# Shaping a minibinder against a dehydrogenase strand and its flanking helices

The target was an Actinomycetes protein containing a 6-phosphogluconate dehydrogenase NADP-binding domain, and the sequence used may be only part of the full protein. The site was a largely hydrophobic strand, together with the helices and loops on either side of it.

Target sequence: MSTVTLIGLGVMGLPMGINLVKAGHDVVGFNRSPAKVDALVAAGGRGAVSVADAVSGAHVIITMLPDSPDVEAVASGPEV

Starting minibinder, 92 residues: EEYFVSVRLPREKFGNSPELVFYAVSEIFKSYRKSKERYREADIIFRKDGKNYVFLVRIRKSSSSKQFLEIFTLFVEKLIKDTDEFRELANQ

Predicted structure:
């Protein structure tokens, strides 16, 4: 079983996390708003309290970004 | 409408051959691009830092948010599955 970490549980991120949970993956989510993390956990995922916590031991780390992101910020690491 | 997704693949999980990892990711992207013409404008920017392979993926939104989520979920699953196979070969 591979752990998939999702950073950003907004309009697209939260449903994606739920889909991955339903597909049988171990999903860890982080969002600045804790209510979205609670929704992921209710669906069967796991919540993290920080980006560092979320990415620890991950097989794949996915960060949902707003339109037209700063490429340098993306390449330097997950949003904090 | 566009979506931007950063995908990080830890080197400890995917091995030490950037060429094999880039090839695997590129093959998955090509597979989905051909099958889902609405997503053909996805771009891949490849970078390696000390701990990760990093990909920035730009995906044009389909006409249905539900369809997009379904397709991208399958893309993520195939990325994990195919890259595990390449990692095993590369780390022998």
């Amino acid at each position: 079983m591979s752990t998939v970490t999702l950073i950003g549980l907004g309009v697209m991120g939260l449903p994606m996390g739920i889909n991955l949970v339903k597909a049988g993956h171990d999903v860890v989510g982080f969002n600045r708003s804790p209510a979205k993390v609670d929704a992921l956990v209710a669906a069967g995922g796991r919540g993290a309290v920080s980006v560092a916590d979320a990415v620890s031991g991950a097989h794949v780390i996915i960060t949902m970004l707003p339109d037209s992101p700063d490429v340098e910020a993306v390449a330097s690491g997950p949003e904090v | 409408e566009e979506y931007f997704v950063s995908v990080r693949l830890p080197r400890e999980k995917f091995g030490n051959s950037p060429e094999l990892v880039f090839y695997a990711v590129s093959e998955i992207f090509k597979s989905y691009r051909k099958s889902k013409e609405r997503y053909r404008e996805a771009d891949i920017i490849f970078r390696k830092d000390g701990k990760n392979y990093v990909f920035l993926v730009r995906i044009r939104k389909s006409s249905s948010s539900k369809q997009f989520l379904e397709i991208f979920t399958l893309f993520v699953e195939k990325l994990i599955k195919d890259t595990d196979e390449f990692r095993e070969l590369a780390n022998q």

None of these binders was made or assayed, so every structure and binding effect described here is a prediction.

In the starting model, the binder's first strand paired with the target strand, with backbone hydrogen bonds from binder F4, S6 and R8 to target L65, T63 and I61, respectively. On one side, the binder's second helix lay along the target helix bearing M12, M16 and L20. On the other, its second and third strands met target V71 and A75.

In each round, a script applied substitutions to the best design so far. Substitutions always refer to the binder, and target residues are identified as such.

## The binder's sheet and the target helix around V71

Round 1 tried F14->I + R47->W. F14, in a loop, rested against target H59, while R47, on the second strand, lay against target A75. If this pair was introduced, the predicted verdict for binding was a large impairment. The variant could not be placed reliably on the target. Losing a ring beside the histidine or putting a rigid indole beside the helix may have spoiled the fit, but the two effects could not be separated.

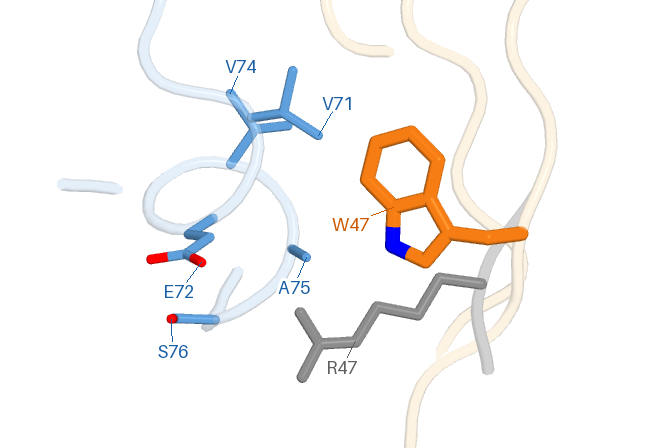
R47->W near target V71, V74 and A75, with the old side chain in gray, the new one in orange and target residues in blue. Only one of the repeated predictions is pictured each time, with dashes for its possible hydrogen bonds; the text goes by what most predictions agree on, which may be fewer bonds.

Round 2 combined E2->A + V7->I + V54->I + L56->R. E2 only grazed target D67, as V7 did target V60 and I61, and V54 target V74, whereas L56 sat against target V71. When introduced into this binder, the set was predicted to impair binding severely, and it was discarded. No dependable complex emerged. Arginine at 56 was a plausible cause, since burying a charge against valine costs hydration and offers no partner in return.

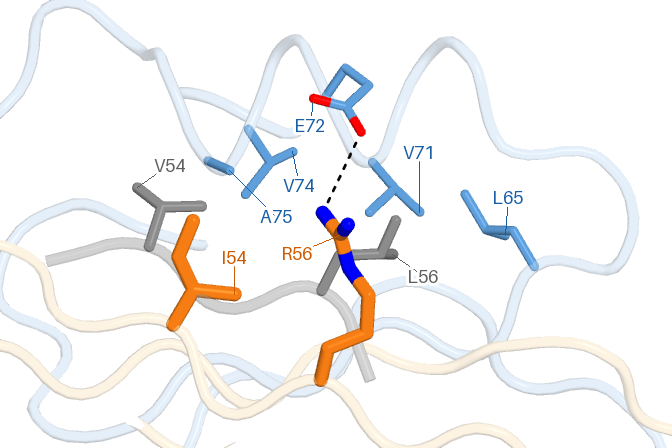
L56->R + V54->I beside target L65, V71, V74 and A75.

## The binder's second helix and the target helix around M16

Round 3 made F68->L + E77->S, both on the second helix. F68 leaned on target M12, and E77 lay against target H25 and hydrogen-bonded to it. Once this variant was adopted, the binder was predicted to bind more tightly, and it became the best design so far.

L68 still met target M12, and S77 kept the hydrogen bond. Elsewhere, binder F14 reached target V60, binder T83 bonded to target H59, and binder E1 no longer sat near the like charge of target D67. Smaller side chains apparently did the same jobs and may have let the helix settle better, though neither substitution was tested alone.

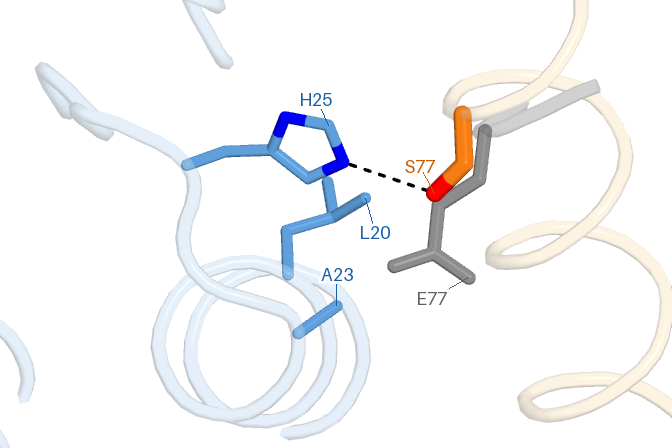
E77->S with target L20, A23 and H25.

Round 4 tried E2->G + F14->N + L69->G + F72->I. E2 skimmed target D67, and F14 touched target H59 and V60. On the helix, L69 covered target M12, P15 and M16, and F72 met target M16 and I62. With these introduced, the computed verdict was a heavy loss of binding. The model found no convincing arrangement. Much nonpolar surface had been removed at once, and glycine may also have loosened the helix.

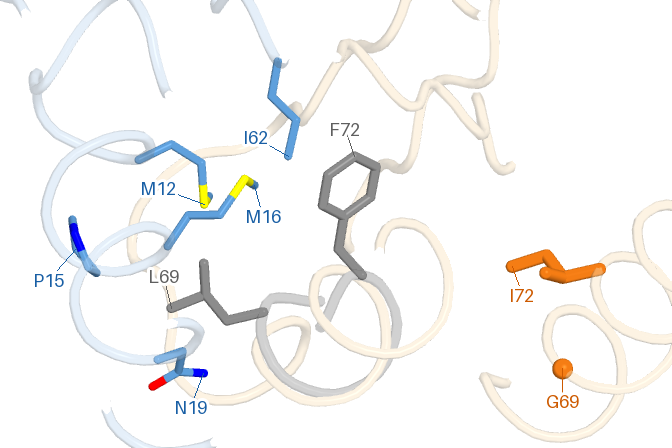
L69->G + F72->I, laid onto the earlier design's pose, with target M12, P15, M16 and I62.

## The paired strands and their flanks

Round 5 brought L9->E + P10->H + D49->N + L56->Y. L9 contacted target V60, P10 target H59, and L56 target V71, while D49 just brushed target G77. In this binder, the combination was expected to weaken binding greatly. Its placement was uncertain, so no new contacts could be read. A carboxylate facing valine seemed a poor match, and tyrosine may have been too large for the leucine's place.

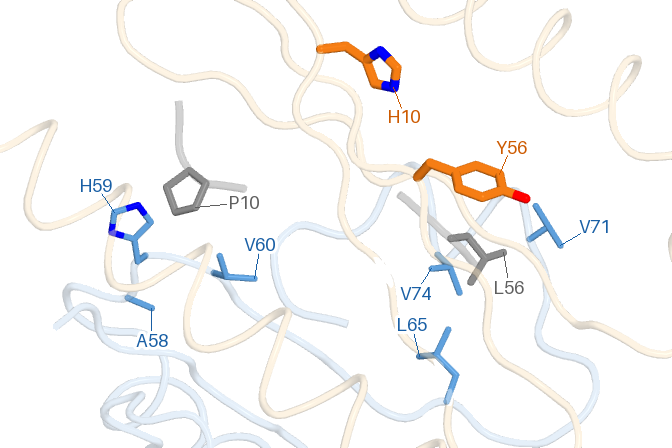
L56->Y + P10->H, superposed on the earlier design's pose, near target H59, V60, L65 and V71.

Round 6 paired V7->S + L68->E. V7 made glancing contact with target V60 and I61, and L68 lay against target M12. Once it carried both, the binder was predicted to hold the target far more loosely. There was no trustworthy binding geometry. Serine favors strands less than valine does, and glutamate suits a methionine neighbor less than leucine or phenylalanine, so either could have contributed.

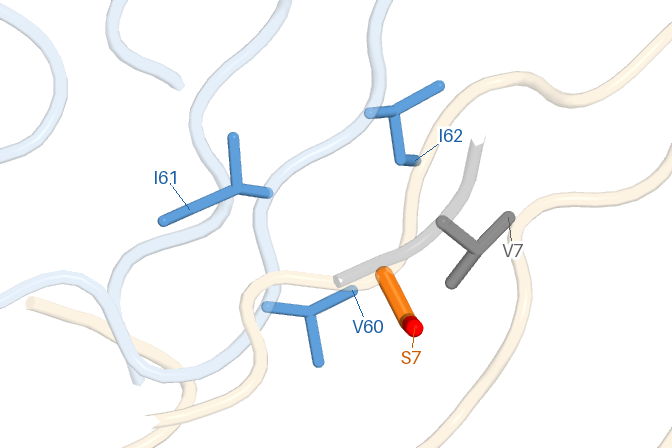
V7->S, laid onto the earlier design's pose, opposite target V60, I61 and I62.

Round 7 tested F4->Y + L69->V. F4 paired through its backbone with target L65 and lay along target L65, D67, S68 and P69. L69 spanned target M12, P15 and M16. If both were introduced, the modelled verdict was a large impairment, and the pair was set aside. The complex was poorly defined. Both substitutions were chemically mild, and the contacts did not explain so large an effect.

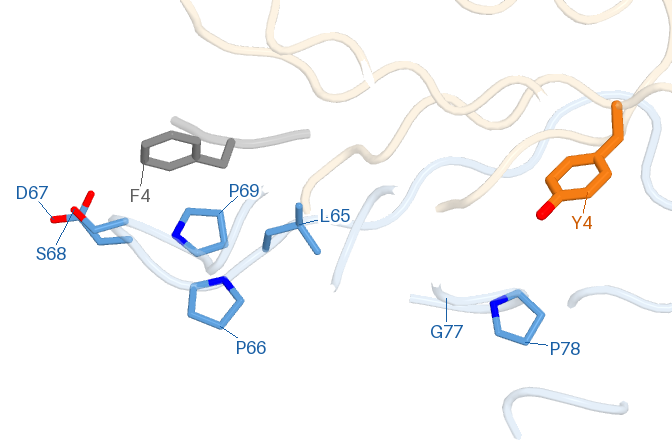
F4->Y, placed in the earlier design's pose, beside target L65, D67, S68 and P69.

Round 8 combined V5->L + L9->Q + N52->W + L69->H. V5 touched target M64, L9 target V60, and L69 target M12, P15 and M16, while N52 had no consistent partner. When introduced together, these were predicted to impair binding sharply.

The binder took up a different position, in which L5 and Q9 had no lasting hold on the target, W52 lay against target I61, and H69 retained only target P15. Polar replacements at hydrophobic contacts may have undermined the original arrangement, while the tryptophan offered a competing one.

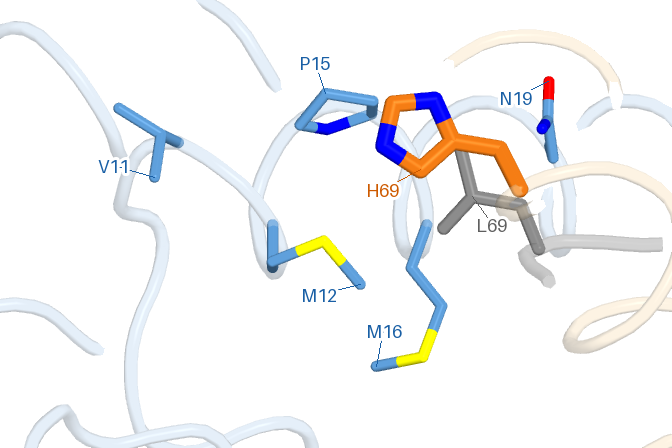
L69->H with target M12, P15, M16 and N19.

## The sheet and the target's C-terminal loop

Round 9 made R8->Q + R47->K. Besides pairing with and resting on target I61, R8 hydrogen-bonded to the backbone of target V74, G77 and V80. R47 lay against target A75. With this variant, the binder was expected to bind much more loosely. It had no well-supported position on the target. Glutamine may have been too small to bridge the target's strand and loop, although the lysine's share could not be judged from this pair.

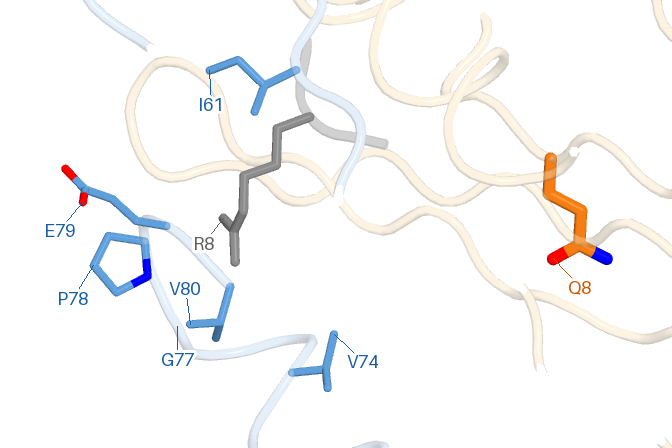
R8->Q, laid onto the earlier design's pose, among target I61, V74, G77 and V80.

Round 10 tried Y3->F + R47->D. Y3 contacted target M12, and R47 target A75. If these were introduced, the predicted verdict was much weaker binding. The binder shifted, and neither new residue kept a regular contact. Binder L56 also lost target V71, binder F72 lost target I62, and binder V76 lost target V4. Aspartate may have been unwelcome near a target stretch carrying E72 and E79, but a role for the missing hydroxyl could not be excluded.

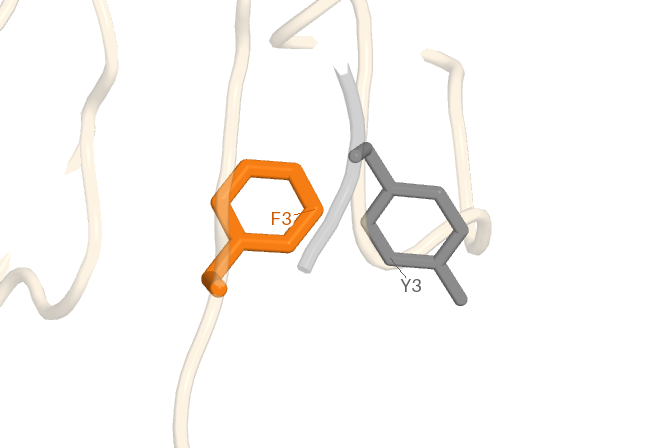
Y3->F, with the old binder laid onto the new pose and no target residue near enough to draw.

## Contacts along the first strand and beside it

Round 11 brought E2->L + F4->L + P10->I + L69->F. E2 grazed target D67, F4 lay along target L65 and the following loop, P10 met target H59, and L69 covered target M12, P15 and M16. When built into this binder, the set was computed to impair binding badly. No reliable complex was found. All the replacements were hydrophobic, which suggested that shape, or the proline's backbone restraint, mattered as well as nonpolar character.

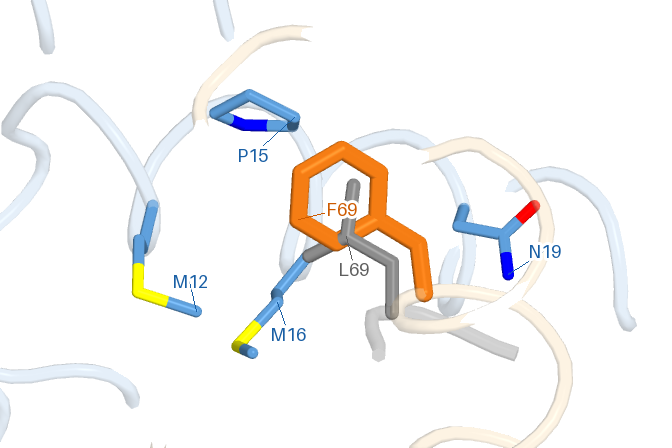
L69->F beside target M12, P15, M16 and N19.

Round 12 combined E2->T + R8->E + R47->Q + D49->E. E2 and D49 lightly touched target D67 and G77, respectively. R8 reached from target I61 to the backbone of target V74, G77 and V80, and R47 met target A75. Once so altered, the binder was predicted to bind far more weakly. Its orientation was unresolved. Glutamate at 8 offered neither hydrogen-bond donors nor a broad nonpolar face, and removing both arginines may have disfavored approach to the acidic residues nearby.

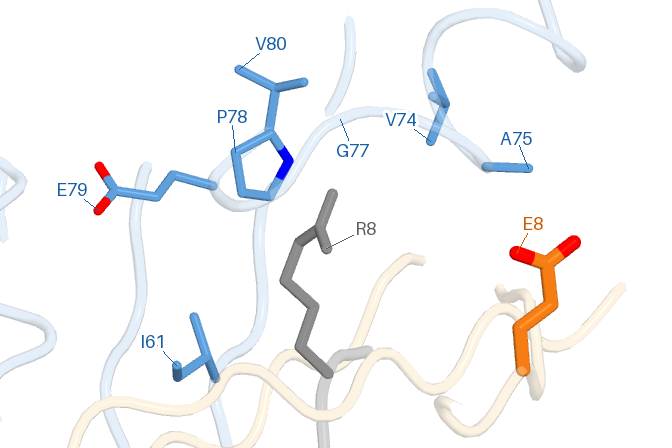
R8->E, superposed on the earlier design's pose, with target I61, V74, E79 and V80.

Round 13 paired E2->R + R8->A. E2 sat at the fringe of target D67, and R8 linked target I61 with the target's C-terminal loop. With the pair introduced, the expected verdict was a major impairment. The model could not settle on a placement. A positive charge near the aspartate might seem helpful, but any benefit was perhaps outweighed by cutting side chain 8 back to a methyl group.

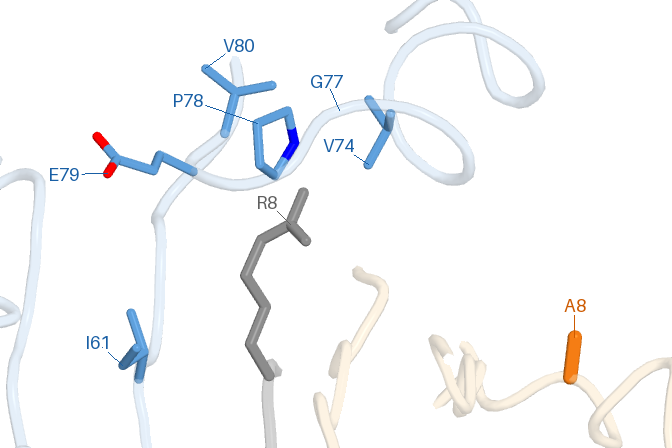
R8->A, laid onto the earlier design's pose, with target I61, V74, G77 and V80.

Round 14 tried F4->Y + S6->A + R8->F + T83->L. F4, S6 and R8 made the backbone bonds to target L65, T63 and I61. F4 also lined the loop after target L65, S6 touched that leucine, and R8 bonded to the target's C-terminal backbone. T83 hydrogen-bonded to target H59. When introduced into this binder, the set was predicted to improve binding, and it was carried forward.

The strand pairing survived, and Y4 and A6 kept their predecessors' contacts. F8 gave up the arginine's side-chain bonds and lay against target I61, T63 and V80, while L83 only brushed target V60. Binder F72 exchanged target I62 for M64, binder T73 gained target N19, and binder F14 left target H59 and V60. A ring at 8 plausibly covered a nonpolar patch that glutamine, glutamate and alanine could not, although no single substitution could be credited.

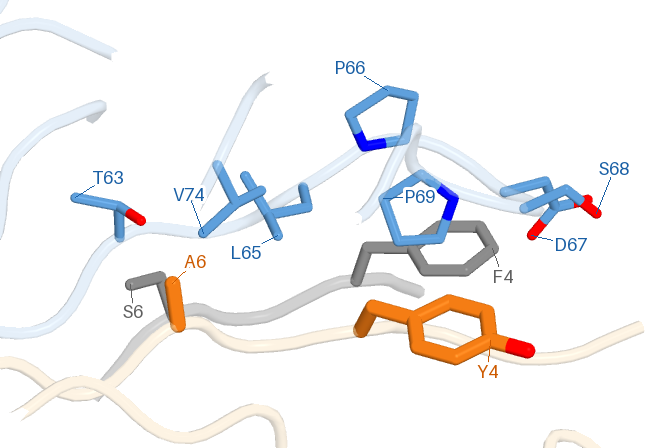
F4->Y + S6->A alongside target T63, L65, P69 and V74.

Round 15 made Y3->M + P10->M, at opposite ends of the first strand. Y3 rested on target M12, and P10 on target H59. Once it took these on, the binder was predicted to bind much more loosely, so neither was kept. M3 had no persistent contact, and M10 only skimmed target H59. Binder A6 lost target L65 and binder F8 lost target V80, despite some gains around target H59 and S2. Flexible methionines may have positioned the strand less well than the rings they replaced.

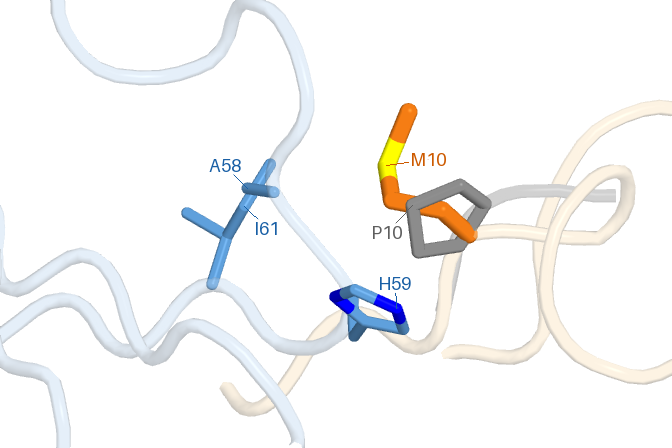
P10->M near target A58, H59 and I61.

## The inner face of the second helix

Round 16 tested E2->A + V76->G. E2 was marginally in touch with target D67, while V76 nestled against target M16 and L20. If these were introduced, the computed verdict was a severe impairment. No credible complex resulted. The glycine was the likelier cause, since it would both leave a hollow against the target and destabilize the helix.

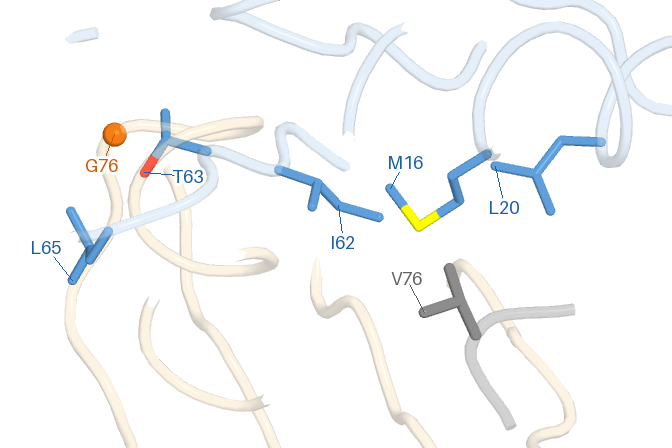
V76->G, placed in the earlier design's pose, facing target M16, L20 and I62.

Round 17 paired R47->K + L69->V. By now R47 hydrogen-bonded to the backbone of target V74, G77 and P78 and lay against target E79. L69 still covered target M12, P15 and M16. When introduced here, the pair was predicted to strengthen binding, and it became the best design so far.

K47 had no regular partner, and V69 kept only target M12 and P15. Binder A6 gained target V74, binder F46 target A75, and binder V76 target I62. Binder E1 moved clear of target D67, which it had approached again in round 14, while binder Y3 and Y4 lost target M12 and P69, respectively. The benefit may therefore have come from a small resettling across the interface. Both substitutions had appeared in much poorer variants, in rounds 7 and 9, so their effect seemed to depend on the surrounding sequence.

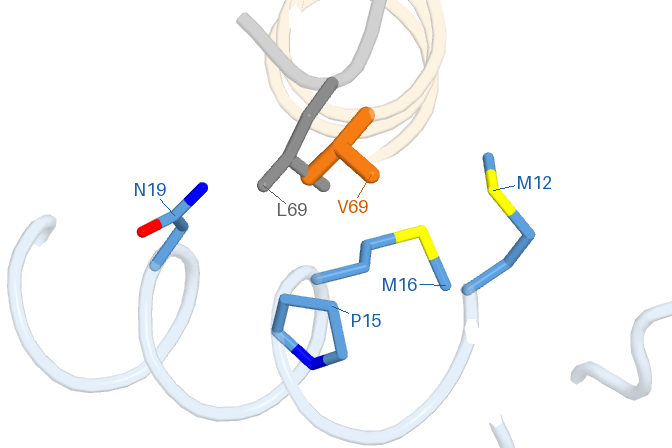
L69->V with target M12, P15, M16 and N19.

## The helix beside the target's N-terminus and histidines

Round 18 tried V76->I + D84->E. V76 sat among target M16, L20 and I62, and D84 hydrogen-bonded to target S2. Once given these longer side chains, the binder was expected to bind more loosely, and they were dropped. I76 kept target L20 and I62 but lost M16, and E84 bonded to the backbone of target M1 instead. Some contacts formed elsewhere, but those with target V71 from binder L56 and target V74 from binder A6 disappeared, as did binder T73's bond to target N19. The added bulk may have nudged the binder out of its fit.

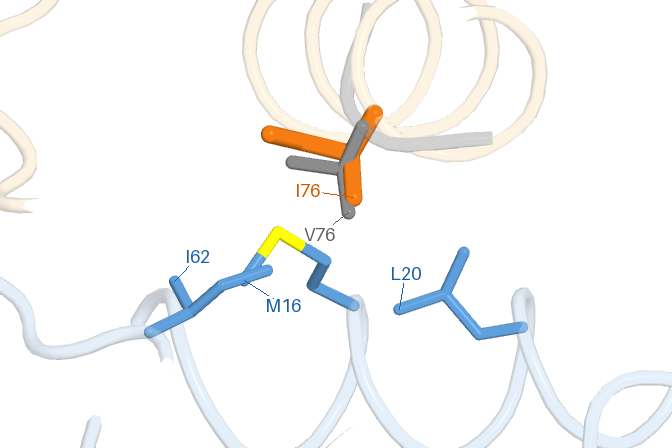
V76->I among target M16, L20 and I62.

Round 19 made K81->N + R87->L. K81 grazed target H25, and R87 lay against target H59. If both were introduced, the predicted verdict was weaker binding. Neither replacement held on to the target. Farther away, binder F8 traded target T63 and V80 for G77 and P78, binder A6 lost target V74, and binder Y4 regained target P69. The long basic side chains may have helped steady this end of the helix.

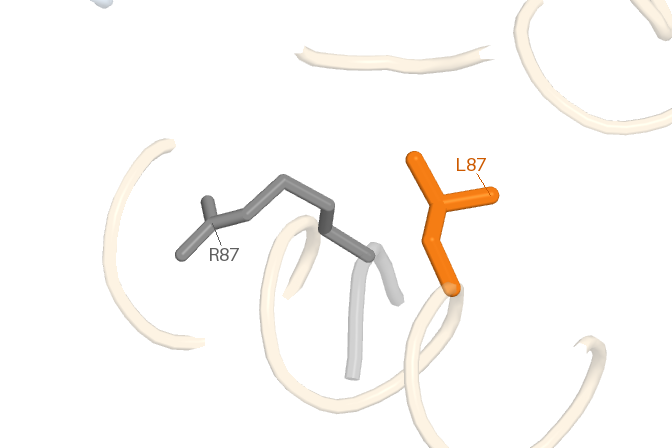
R87->L, with the old binder laid onto the new pose and no target residue within drawing range.

## The whole interface

The best design overall came from round 17. It carried F4->Y + S6->A + R8->F + R47->K + F68->L + L69->V + E77->S + T83->L, had a confidently modelled interface, and was predicted to bind far better than the start.

Final sequence: EEYYVAVFLPREKFGNSPELVFYAVSEIFKSYRKSKERYREADIIFKKDGKNYVFLVRIRKSSSSKQLVEIFTLFVSKLIKDLDEFRELANQ

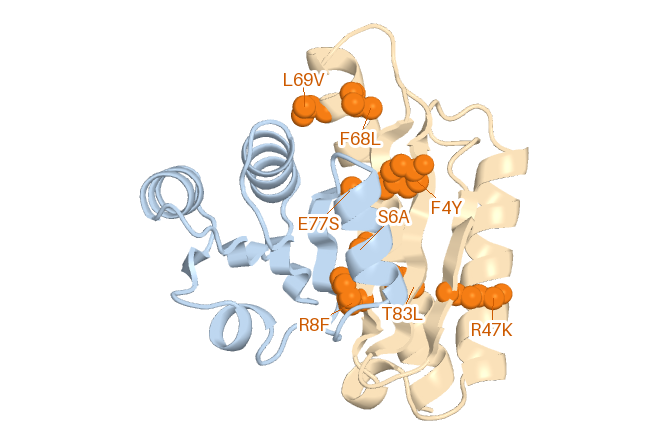
The final complex, with the target in pale blue, the binder in pale orange and side chains that differ from the start as orange spheres.

The predictions favored a binder strand whose positions 4, 6 and 8 paired with target L65, T63 and I61. The preferred side chains were aromatic at 4, small at 6 and large at 8, where phenylalanine reached target V80. Binder V5, L9 and L56 supplied nonpolar cover for target M64, V60 and V71, and binder P10 met target H59.

On the binder's helix, they favored modest aliphatic residues at 68 and 69 against target M12, phenylalanine at 72, and valine at 76 among target M16, L20 and I62. Binder I80 and L83 extended this face to target V4 and V60. Polar residues suited the rim, where binder T73, S77 and D84 bonded to target N19, H25 and S2, and binder R87 lay against target H59.

The predictions disfavored variants with glycine on the helix face, charged or polar residues at binder positions 9, 56, 68 or 69, a small or acidic residue at 8, or a replacement for proline at 10. Because substitutions always came in groups, these preferences were inferences, and a conservative substitution rejected in one sequence could still be favored in another.